Reshaping a minibinder against a YdeI/OmpD-associated family protein

The target, a YdeI/OmpD-associated family protein from Actinomycetota: MAGDLPTLTLADAADWDAWLAANPESPGAWLVIAKKSSTMRTPSYAETVEVALCHGWIDSQARRHDDDSYRQRYTPRRRRSPWSQTNRATAERLIAEARMRPAGLAQVEAAKADGRWEQP

The starting design, an 87-residue minibinder: MKLSEVLEKYPDEFTEPEYGYGPGEDDSIEAWPSKSGKVLLAARENGEEYWAIVPESVFEEFLEEHEDYDMGLLRQASVELIERVNQ

Modelled complex:
Amino acid sequence: MAGDLPTLTLADAADWDAWLAANPESPGAWLVIAKKSSTMRTPSYAETVEVALCHGWIDSQARRHDDDSYRQRYTPRRRRSPWSQTNRATAERLIAEARMRPAGLAQVEAAKADGRWEQP
Amino acid sequence: MKLSEVLEKYPDEFTEPEYGYGPGEDDSIEAWPSKSGKVLLAARENGEEYWAIVPESVFEEFLEEHEDYDMGLLRQASVELIERVNQ
Repeated sequence: MAGDLPTLTLADAADWDAWLAANPESPGAWLVIAKKSSTMRTPSYAETVEVALCHGWIDSQARRHDDDSYRQRYTPRRRRSPWSQTNRATAERLIAEARMRPAGLAQVEAAKADGRWEQP
Repeated sequence: MKLSEVLEKYPDEFTEPEYGYGPGEDDSIEAWPSKSGKVLLAARENGEEYWAIVPESVFEEFLEEHEDYDMGLLRQASVELIERVNQ
């Protein structure tokens, strides 16, 4: 199933946000992201993580795509998925900026409730 | 030995990275599978470079054990694996 996820080539973070809003039940997607040296128009990795966290999704693996880009896998955060310090910090900032959507807030609250938020 | 020297020494074995990416030069994870059943695993964290050659089965089990890790946690786990192998 994970190997059958769609590969999306999107122009910017707004397109990624819209896709997530339209596909809340999707098991995941691969996003094509331009490598640092490429002039392809794609969202940046940092932008895609912020949007994913807003929707309760995670940046779970990455694979080769071509000479100018790579594929970043995003999946809904699973029940036991641990939180990196980096993603906790990003989520806290997004909450403070009032950018988190209900699904993203639910994932943060679940992690607080079961102790994953306080892990080092 | 530096990662670049390993890649130059074994160009026919580790030709293309298949896993990972380098969104920033200071933080990355990459893996080169080979036909010999080996994987060259590399990670960069804050300008430090880590690499090891591991059996493919070890790398596949590593990915399965960390299926639910985000990329930051996967990179940290990769450094730990590399350090254990290189002891």

The site centres on a target strand running through Asp59 to Arg64. On one side lie the target's Lys35, Lys36, Tyr45 and Tyr70, and on the other a loop and helix spanning Arg78 to Asn87. The binder lays its first strand, including Glu18 to Tyr21, along the target strand, while its Glu67 to Leu73 segment reaches from that strand to the loop.

All structures and outcomes here are computed predictions, with nothing measured in a lab. Each variant makes its swaps in the best design so far.

1. Carrying E67P+Y69L, the modelled complex appears less stable than the starting one. The binder's Glu67 gives up a salt bridge with target Arg73 and a hydrogen bond to target Gln61, and proline offers only a backbone hydrogen bond to the arginine. Leu69 rests on the target's Pro82 as the tyrosine does, so the lost polar contacts are the likelier cause.

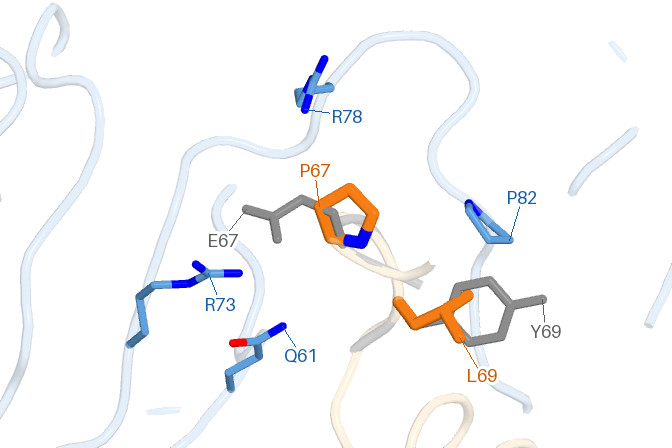
E67P+Y69L, with old side chains in gray, new ones in orange, and the target's Gln61, Arg73, Arg78 and Pro82 in blue. Dashes in these pictures mark polar contacts in a single prediction; a bond that most other predictions lack is treated as absent in the text.

2. Within the binder, G20A+M71F sharply decreases predicted affinity. The binder's Gly20 and Met71 each pair backbone to backbone with the target strand, at Ala62 and Asp59 respectively, and the methionine lies along target residues 59 to 62. Both replacements merely graze the target, and both bonds disappear. A rigid ring may fit poorly where a flexible methionine lies, though the alanine could contribute too.

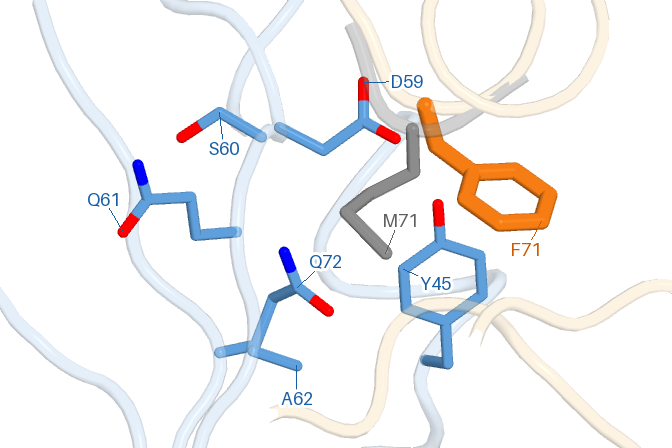
M71F beside the target's Tyr45, Asp59 to Ala62, and Gln72.

3. The D68Y+Y69K variant is predicted to bind worse. The binder's Asp68 forms a salt bridge with target Arg78, which tyrosine reduces to a hydrogen bond and packing. Next door, Lys69 hardly reaches the target's Pro82, where Tyr69 sits. Losing both a charge pair and an aromatic contact with proline plausibly accounts for the decline.

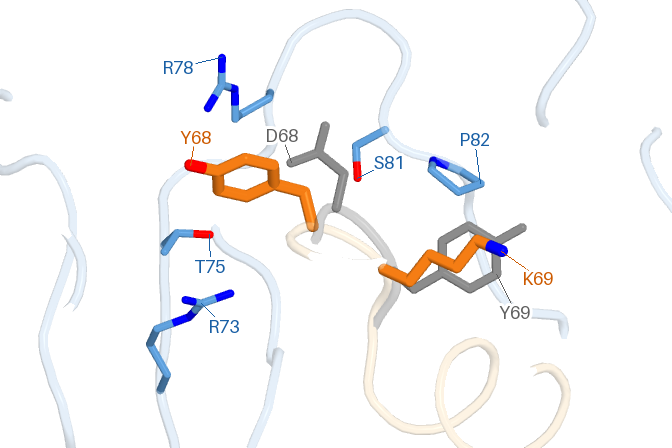
D68Y+Y69K with the target's Arg73, Arg78, Ser81 and Pro82.

4. Judged against the starting design, the L63S+L73E variant's predicted hold is looser. Ser63 loses the leucine's faint contact with target Gln61, while Glu73 still lies against the target's Pro82, Trp83 and Ser84. New polar contacts even appear elsewhere, so the contacts alone do not explain the result. Placing a carboxylate against proline and tryptophan may carry a cost.

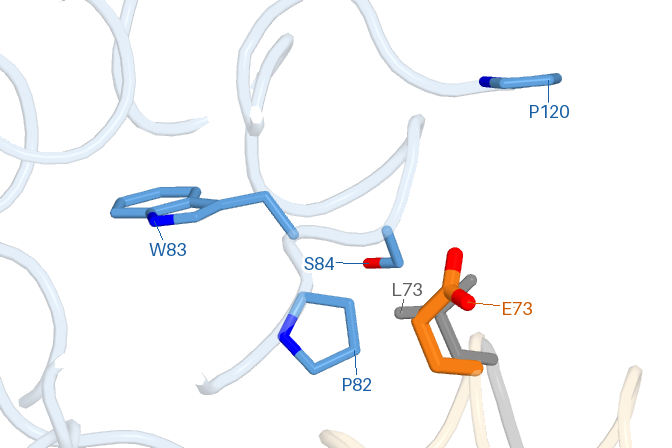
L73E with the target's Pro82, Trp83, Ser84 and Pro120.

5. Built from the starting design, Y69P+L74A is expected to be a much weaker binder. It cannot be placed reliably on the target, so there are no new contacts to read. Proline removes the binder's Tyr69 ring from target Pro82 and restricts the loop backbone. The binder's Leu74 has no lasting target contact, but may support its own third helix.

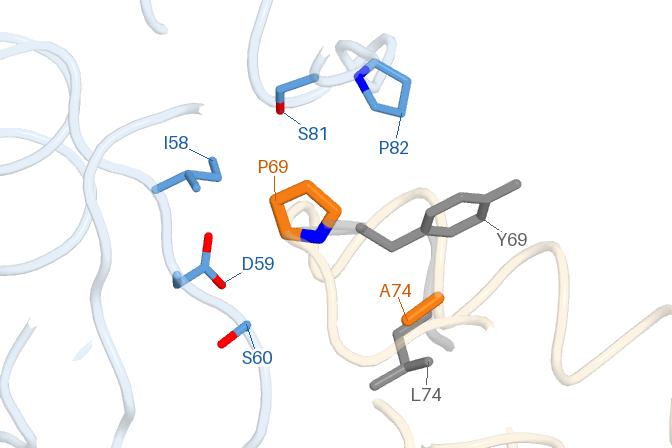
Y69P+L74A near the target's Ile58, Asp59, Ser60, Ser81 and Pro82.

6. With E16L+G22E, the modelled complex appears more stable than the starting one. Leu16 trades a salt bridge with target Arg64 for packing against it. Glu22, replacing a glycine with no consistent partner, leans on target Lys36 and hydrogen-bonds to its backbone. These gains seem to outweigh some packing lost by the binder's Glu25 and Met71. Both swaps are carried forward.

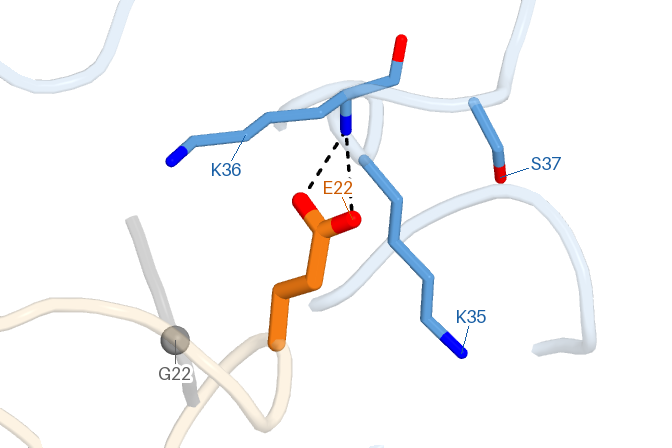
G22E beside the target's Lys35, Lys36 and Ser37.

7. The D68N+L73K change leaves predicted affinity essentially unaltered. Asn68, close to aspartate in shape, preserves the packing on target Arg78 and Ser81 and the backbone hydrogen bond to that serine. Lys73 covers the target's Pro82, Trp83 and Ser84, probably using its carbon chain much as leucine does, and bonds to the backbone of target Pro120. Neither swap is kept.

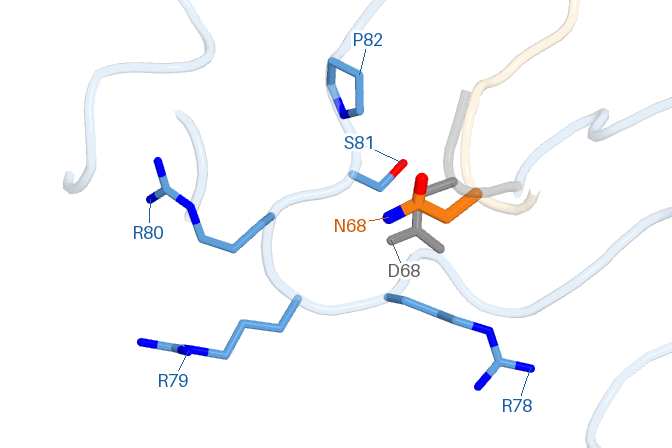
D68N alongside the target's Arg78 to Pro82.

8. The D68F+M71L variant is predicted to bind far worse, and no trustworthy arrangement of the complex emerges. Phenylalanine puts a large nonpolar ring where the binder's Asp68 meets target Arg78 and Ser81. Leucine is hydrophobic like Met71, but shorter and branched, and may not lie as well along the target's Asp59 and Gln61. Either swap could be responsible.

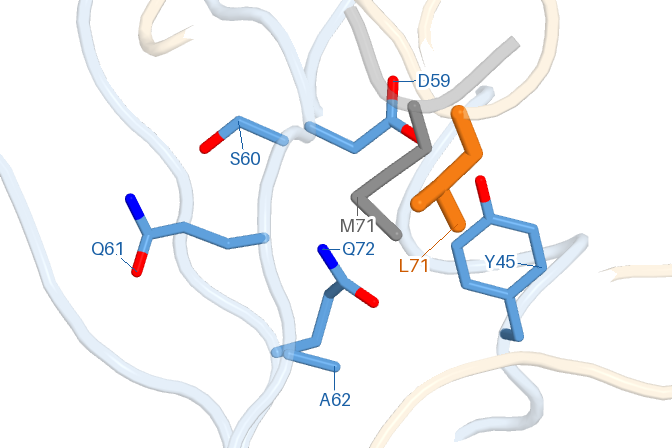
M71L with the target's Tyr45, Asp59 to Ala62, and Gln72.

9. Against the best design so far, the computed hold of L63H+D70Y is far looser, and its position on the target is uncertain. Before the swaps, the binder's Leu63 touches target Gln61, and its Asp70 hydrogen-bonds to target Asn87 and to both backbone and side chain of target Ser84. A bulky tyrosine probably cannot reproduce that compact network.

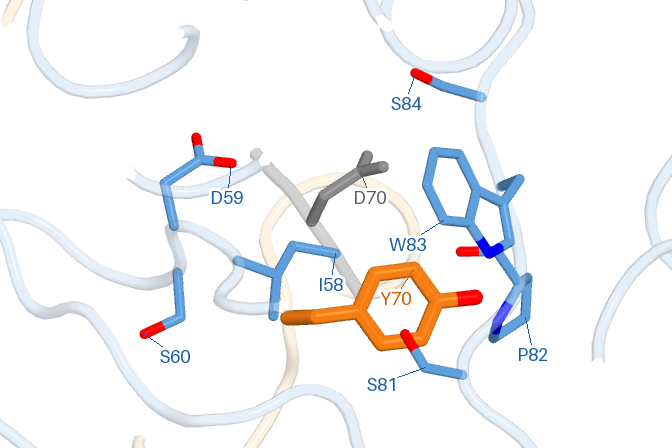
D70Y with the target's Ile58 to Ser60 and Ser81 to Ser84.

10. Made from the best design so far, G20N+M71E is predicted to be much the weaker binder. Asn20 and Glu71 only brush the surface, and the backbone bonds to target Ala62 and Asp59 are lost. Glu71 also brings a negative charge toward the target's Asp59, a plausible source of repulsion. A new salt bridge from the binder's Glu67 to target Arg78 evidently does not compensate.

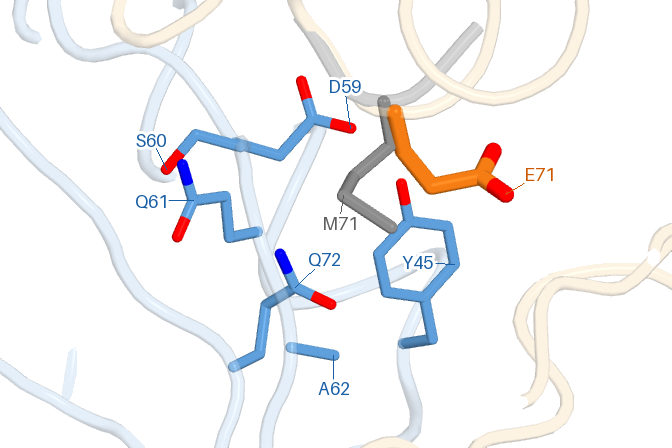
M71E near the target's Tyr45, Asp59 to Ala62, and Gln72.

11. Carrying E25F+D70L, the modelled complex appears far less stable, with no dependable binding geometry. The binder's Glu25 only skims target Lys36, so suspicion falls on position 70. Leucine is near aspartate in size and removes a negative charge close to target Asp59, but its side chain cannot hydrogen-bond to the target's Ser84 or Asn87.

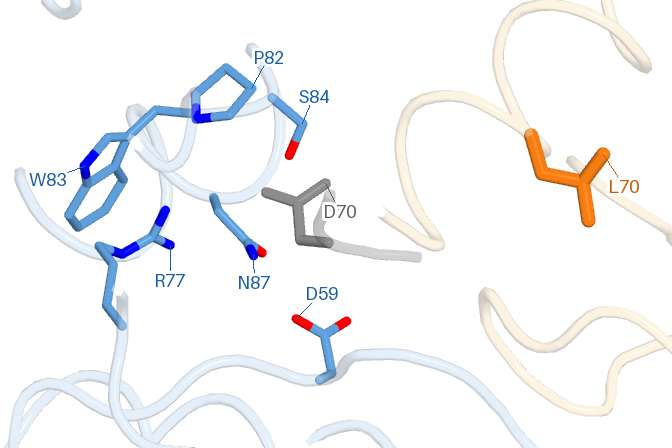
D70L, laid onto the earlier design's pose, with the target's Asp59, Arg77, Ser84 and Asn87.

12. Within the binder, Y19E+E22G decreases predicted affinity. Glu19 finds no stable partner where Tyr19 lies against target Arg63, and returning position 22 to glycine removes its packing and hydrogen bond with target Lys36. The binder's Glu18 also loses its backbone pairing with target Arg64, suggesting that the strand as a whole sits less securely.

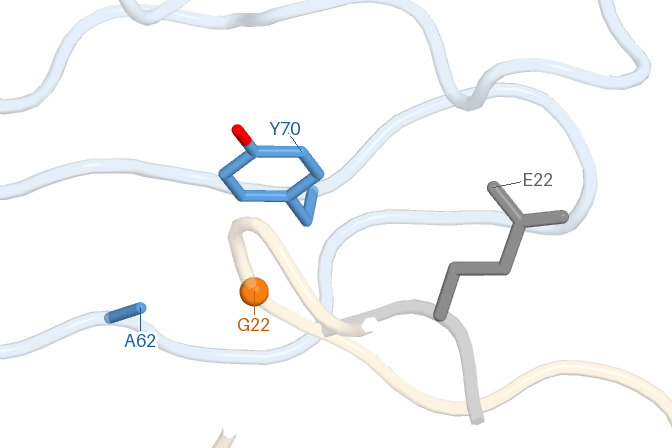
E22G, with the old binder laid onto the new pose, beside the target's Ala62 and Tyr70.

13. The E22D+D70A variant is expected to bind far worse, and its placement is unresolved. Aspartate shortens the side chain with which the binder's Glu22 reaches target Lys36. Alanine strips position 70 of the group that bonds to target Ser84 and Asn87. Large, medium and small replacements there all accompany steep losses, which points to hydrogen bonding more than size.

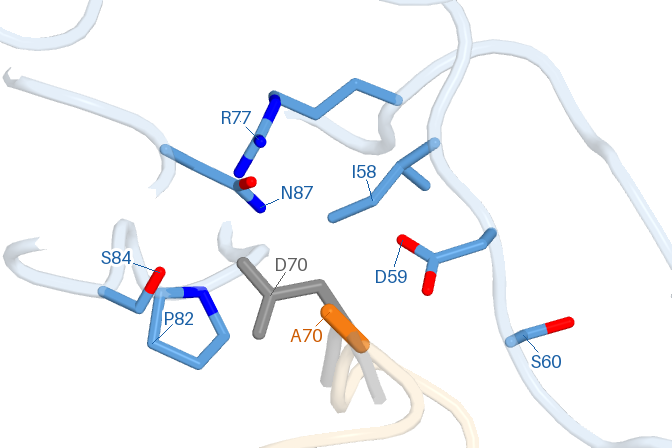
D70A among the target's Ile58, Asp59, Arg77, Ser84 and Asn87.

14. Judged against the best design so far, the E25R+D68V variant's predicted hold is far looser. No reliable complex is available to show why. Arg25 brings a positive charge near target Lys36, while valine, branched close to the backbone, may distort the loop where the binder's Asp68 meets target Arg78 and Ser81.

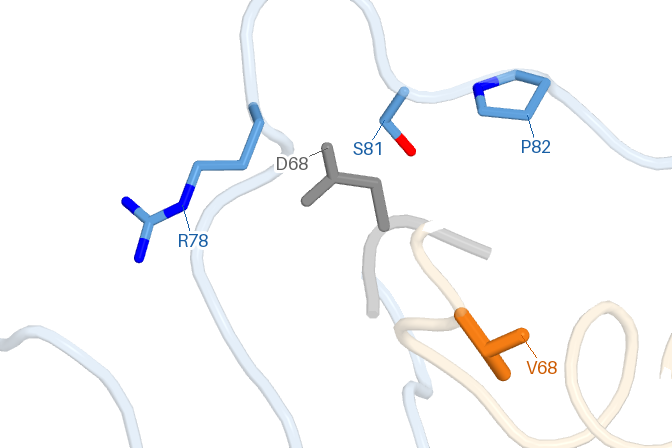
D68V, laid onto the earlier design's pose, with the target's Arg78, Ser81 and Pro82.

15. Built from the best design so far, G20E+G72E is predicted to be the stronger binder. Position 20 exchanges its backbone bond with target Ala62 for a salt bridge to target Lys35 and packing on target Arg64. Glu72 settles against the target's Ser84 and Thr86 and hydrogen-bonds to the threonine, where glycine makes scant contact. The added reach apparently outweighs contacts lost by the binder's Glu22 and Asp68. Both swaps join E16L+G22E.

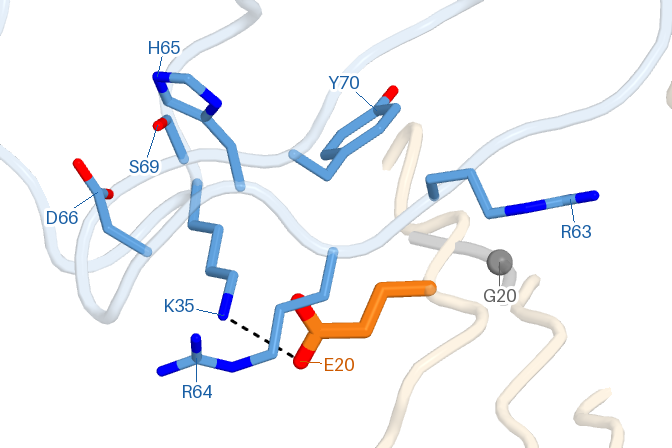
G20E with the target's Lys35, Arg63 to Asp66, Ser69 and Tyr70.

16. With Y19Q+H66Y, the computed complex appears less stable. In the best design so far, the binder's Tyr19 spreads over target Gln61, Ala62 and Arg63, hydrogen-bonding to the first two. Gln19 manages only a hydrogen bond to the arginine. Tyr66 loses the histidine's marginal touch on target Gln61, so the missing ring at 19 is the likelier cause.

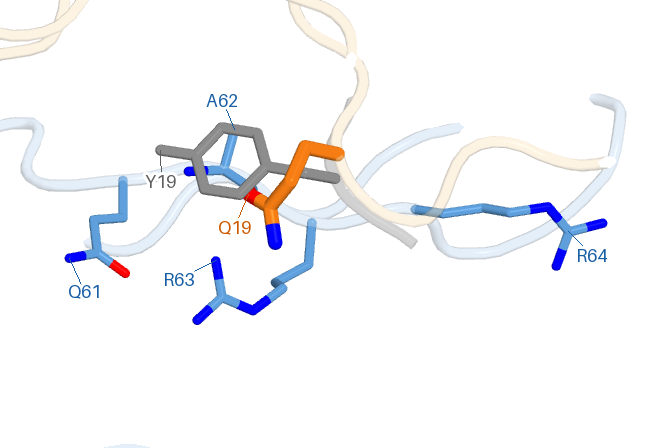
Y19Q beside the target's Gln61, Ala62, Arg63 and Arg64.

17. The Y21F+E22Y change increases predicted affinity. Phe21 gives up a hydrogen bond to target Tyr45 but extends its packing from that ring to the target's Ala62 and Tyr70. Tyr22 replaces a glutamate that by now hardly makes contact, lying against target Lys35 and Tyr70 and bonding to the latter through its own backbone. Aromatic rings seem well suited to this tyrosine-lined patch, and both swaps are kept.

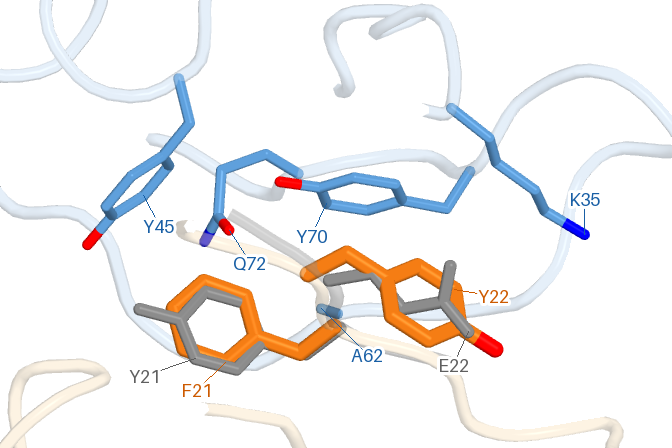
Y21F+E22Y with the target's Lys35, Tyr45, Ala62, Tyr70 and Gln72.

18. The E20D+L73H variant is predicted to bind far worse. The shorter Asp20 keeps the salt bridge to target Lys35 but loses the one Glu20 now makes with target Arg64. His73 touches more than leucine does, adding the target's Trp83 and Pro120. However, hydrogen bonds from the backbones of the binder's Tyr22 and Met71 to target Tyr70 and Asp59 disappear, hinting at a wider shift in fit. The swaps are dropped.

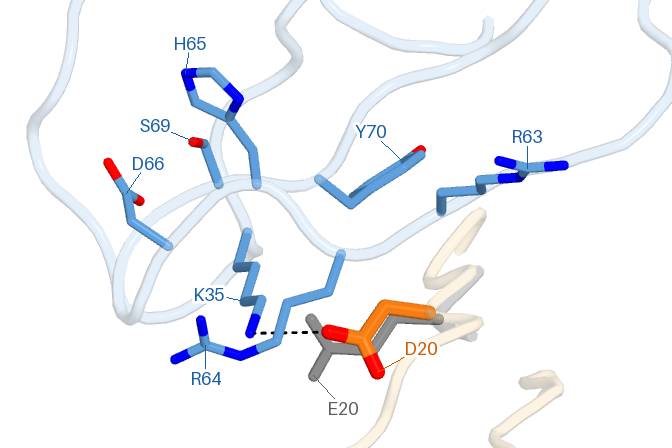
E20D with the target's Lys35, Arg63 to Asp66, Ser69 and Tyr70.

The best design overall is variant 17, which carries E16L+G20E+Y21F+G22Y+G72E relative to the start. It is predicted to bind far better than the starting design, with a confidently modelled interface.

Its sequence: MKLSEVLEKYPDEFTLPEYEFYPGEDDSIEAWPSKSGKVLLAARENGEEYWAIVPESVFEEFLEEHEDYDMELLRQASVELIERVNQ

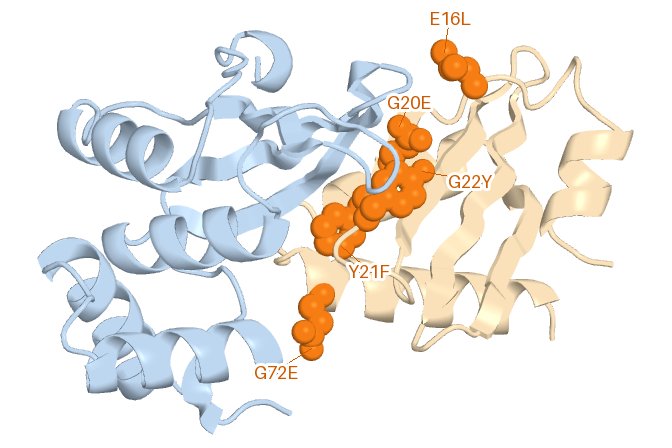
The whole final complex, with the target in pale blue, the binder in pale orange, and side chains that differ from the start as orange spheres.

Because the swaps come in pairs, the preference at any single position is an inference. Overall, the predictions favor a binder that pairs its backbone with the target strand, from Glu18 to target Arg64 and from Met71 to target Asp59, and fills the surfaces on either side. Around the binder's first strand, that means leucine at 16 against target Arg64 and an aromatic ring at 19 over target Arg63. It also means a glutamate at 20, long enough to bridge target Lys35 and Arg64, and rings at 21 and 22 for the patch around target Tyr45 and Tyr70.

In the binder's second contact segment, the predictions favor Glu67 facing target Arg73, a small polar aspartate or asparagine at 68 by target Arg78, and Tyr69 on target Pro82. The binder's Asp70, bonded to target Ser84 and Asn87, and its flexible Met71 look most important, since every variant replacing either falls steeply. Glutamate at 72 reaches target Thr86, and leucine suits 73, where lysine also seems tolerated. The predictions argue against prolines in this loop, aromatic or nonpolar residues at 68, a shorter acid at 20, and giving up the ring at 19.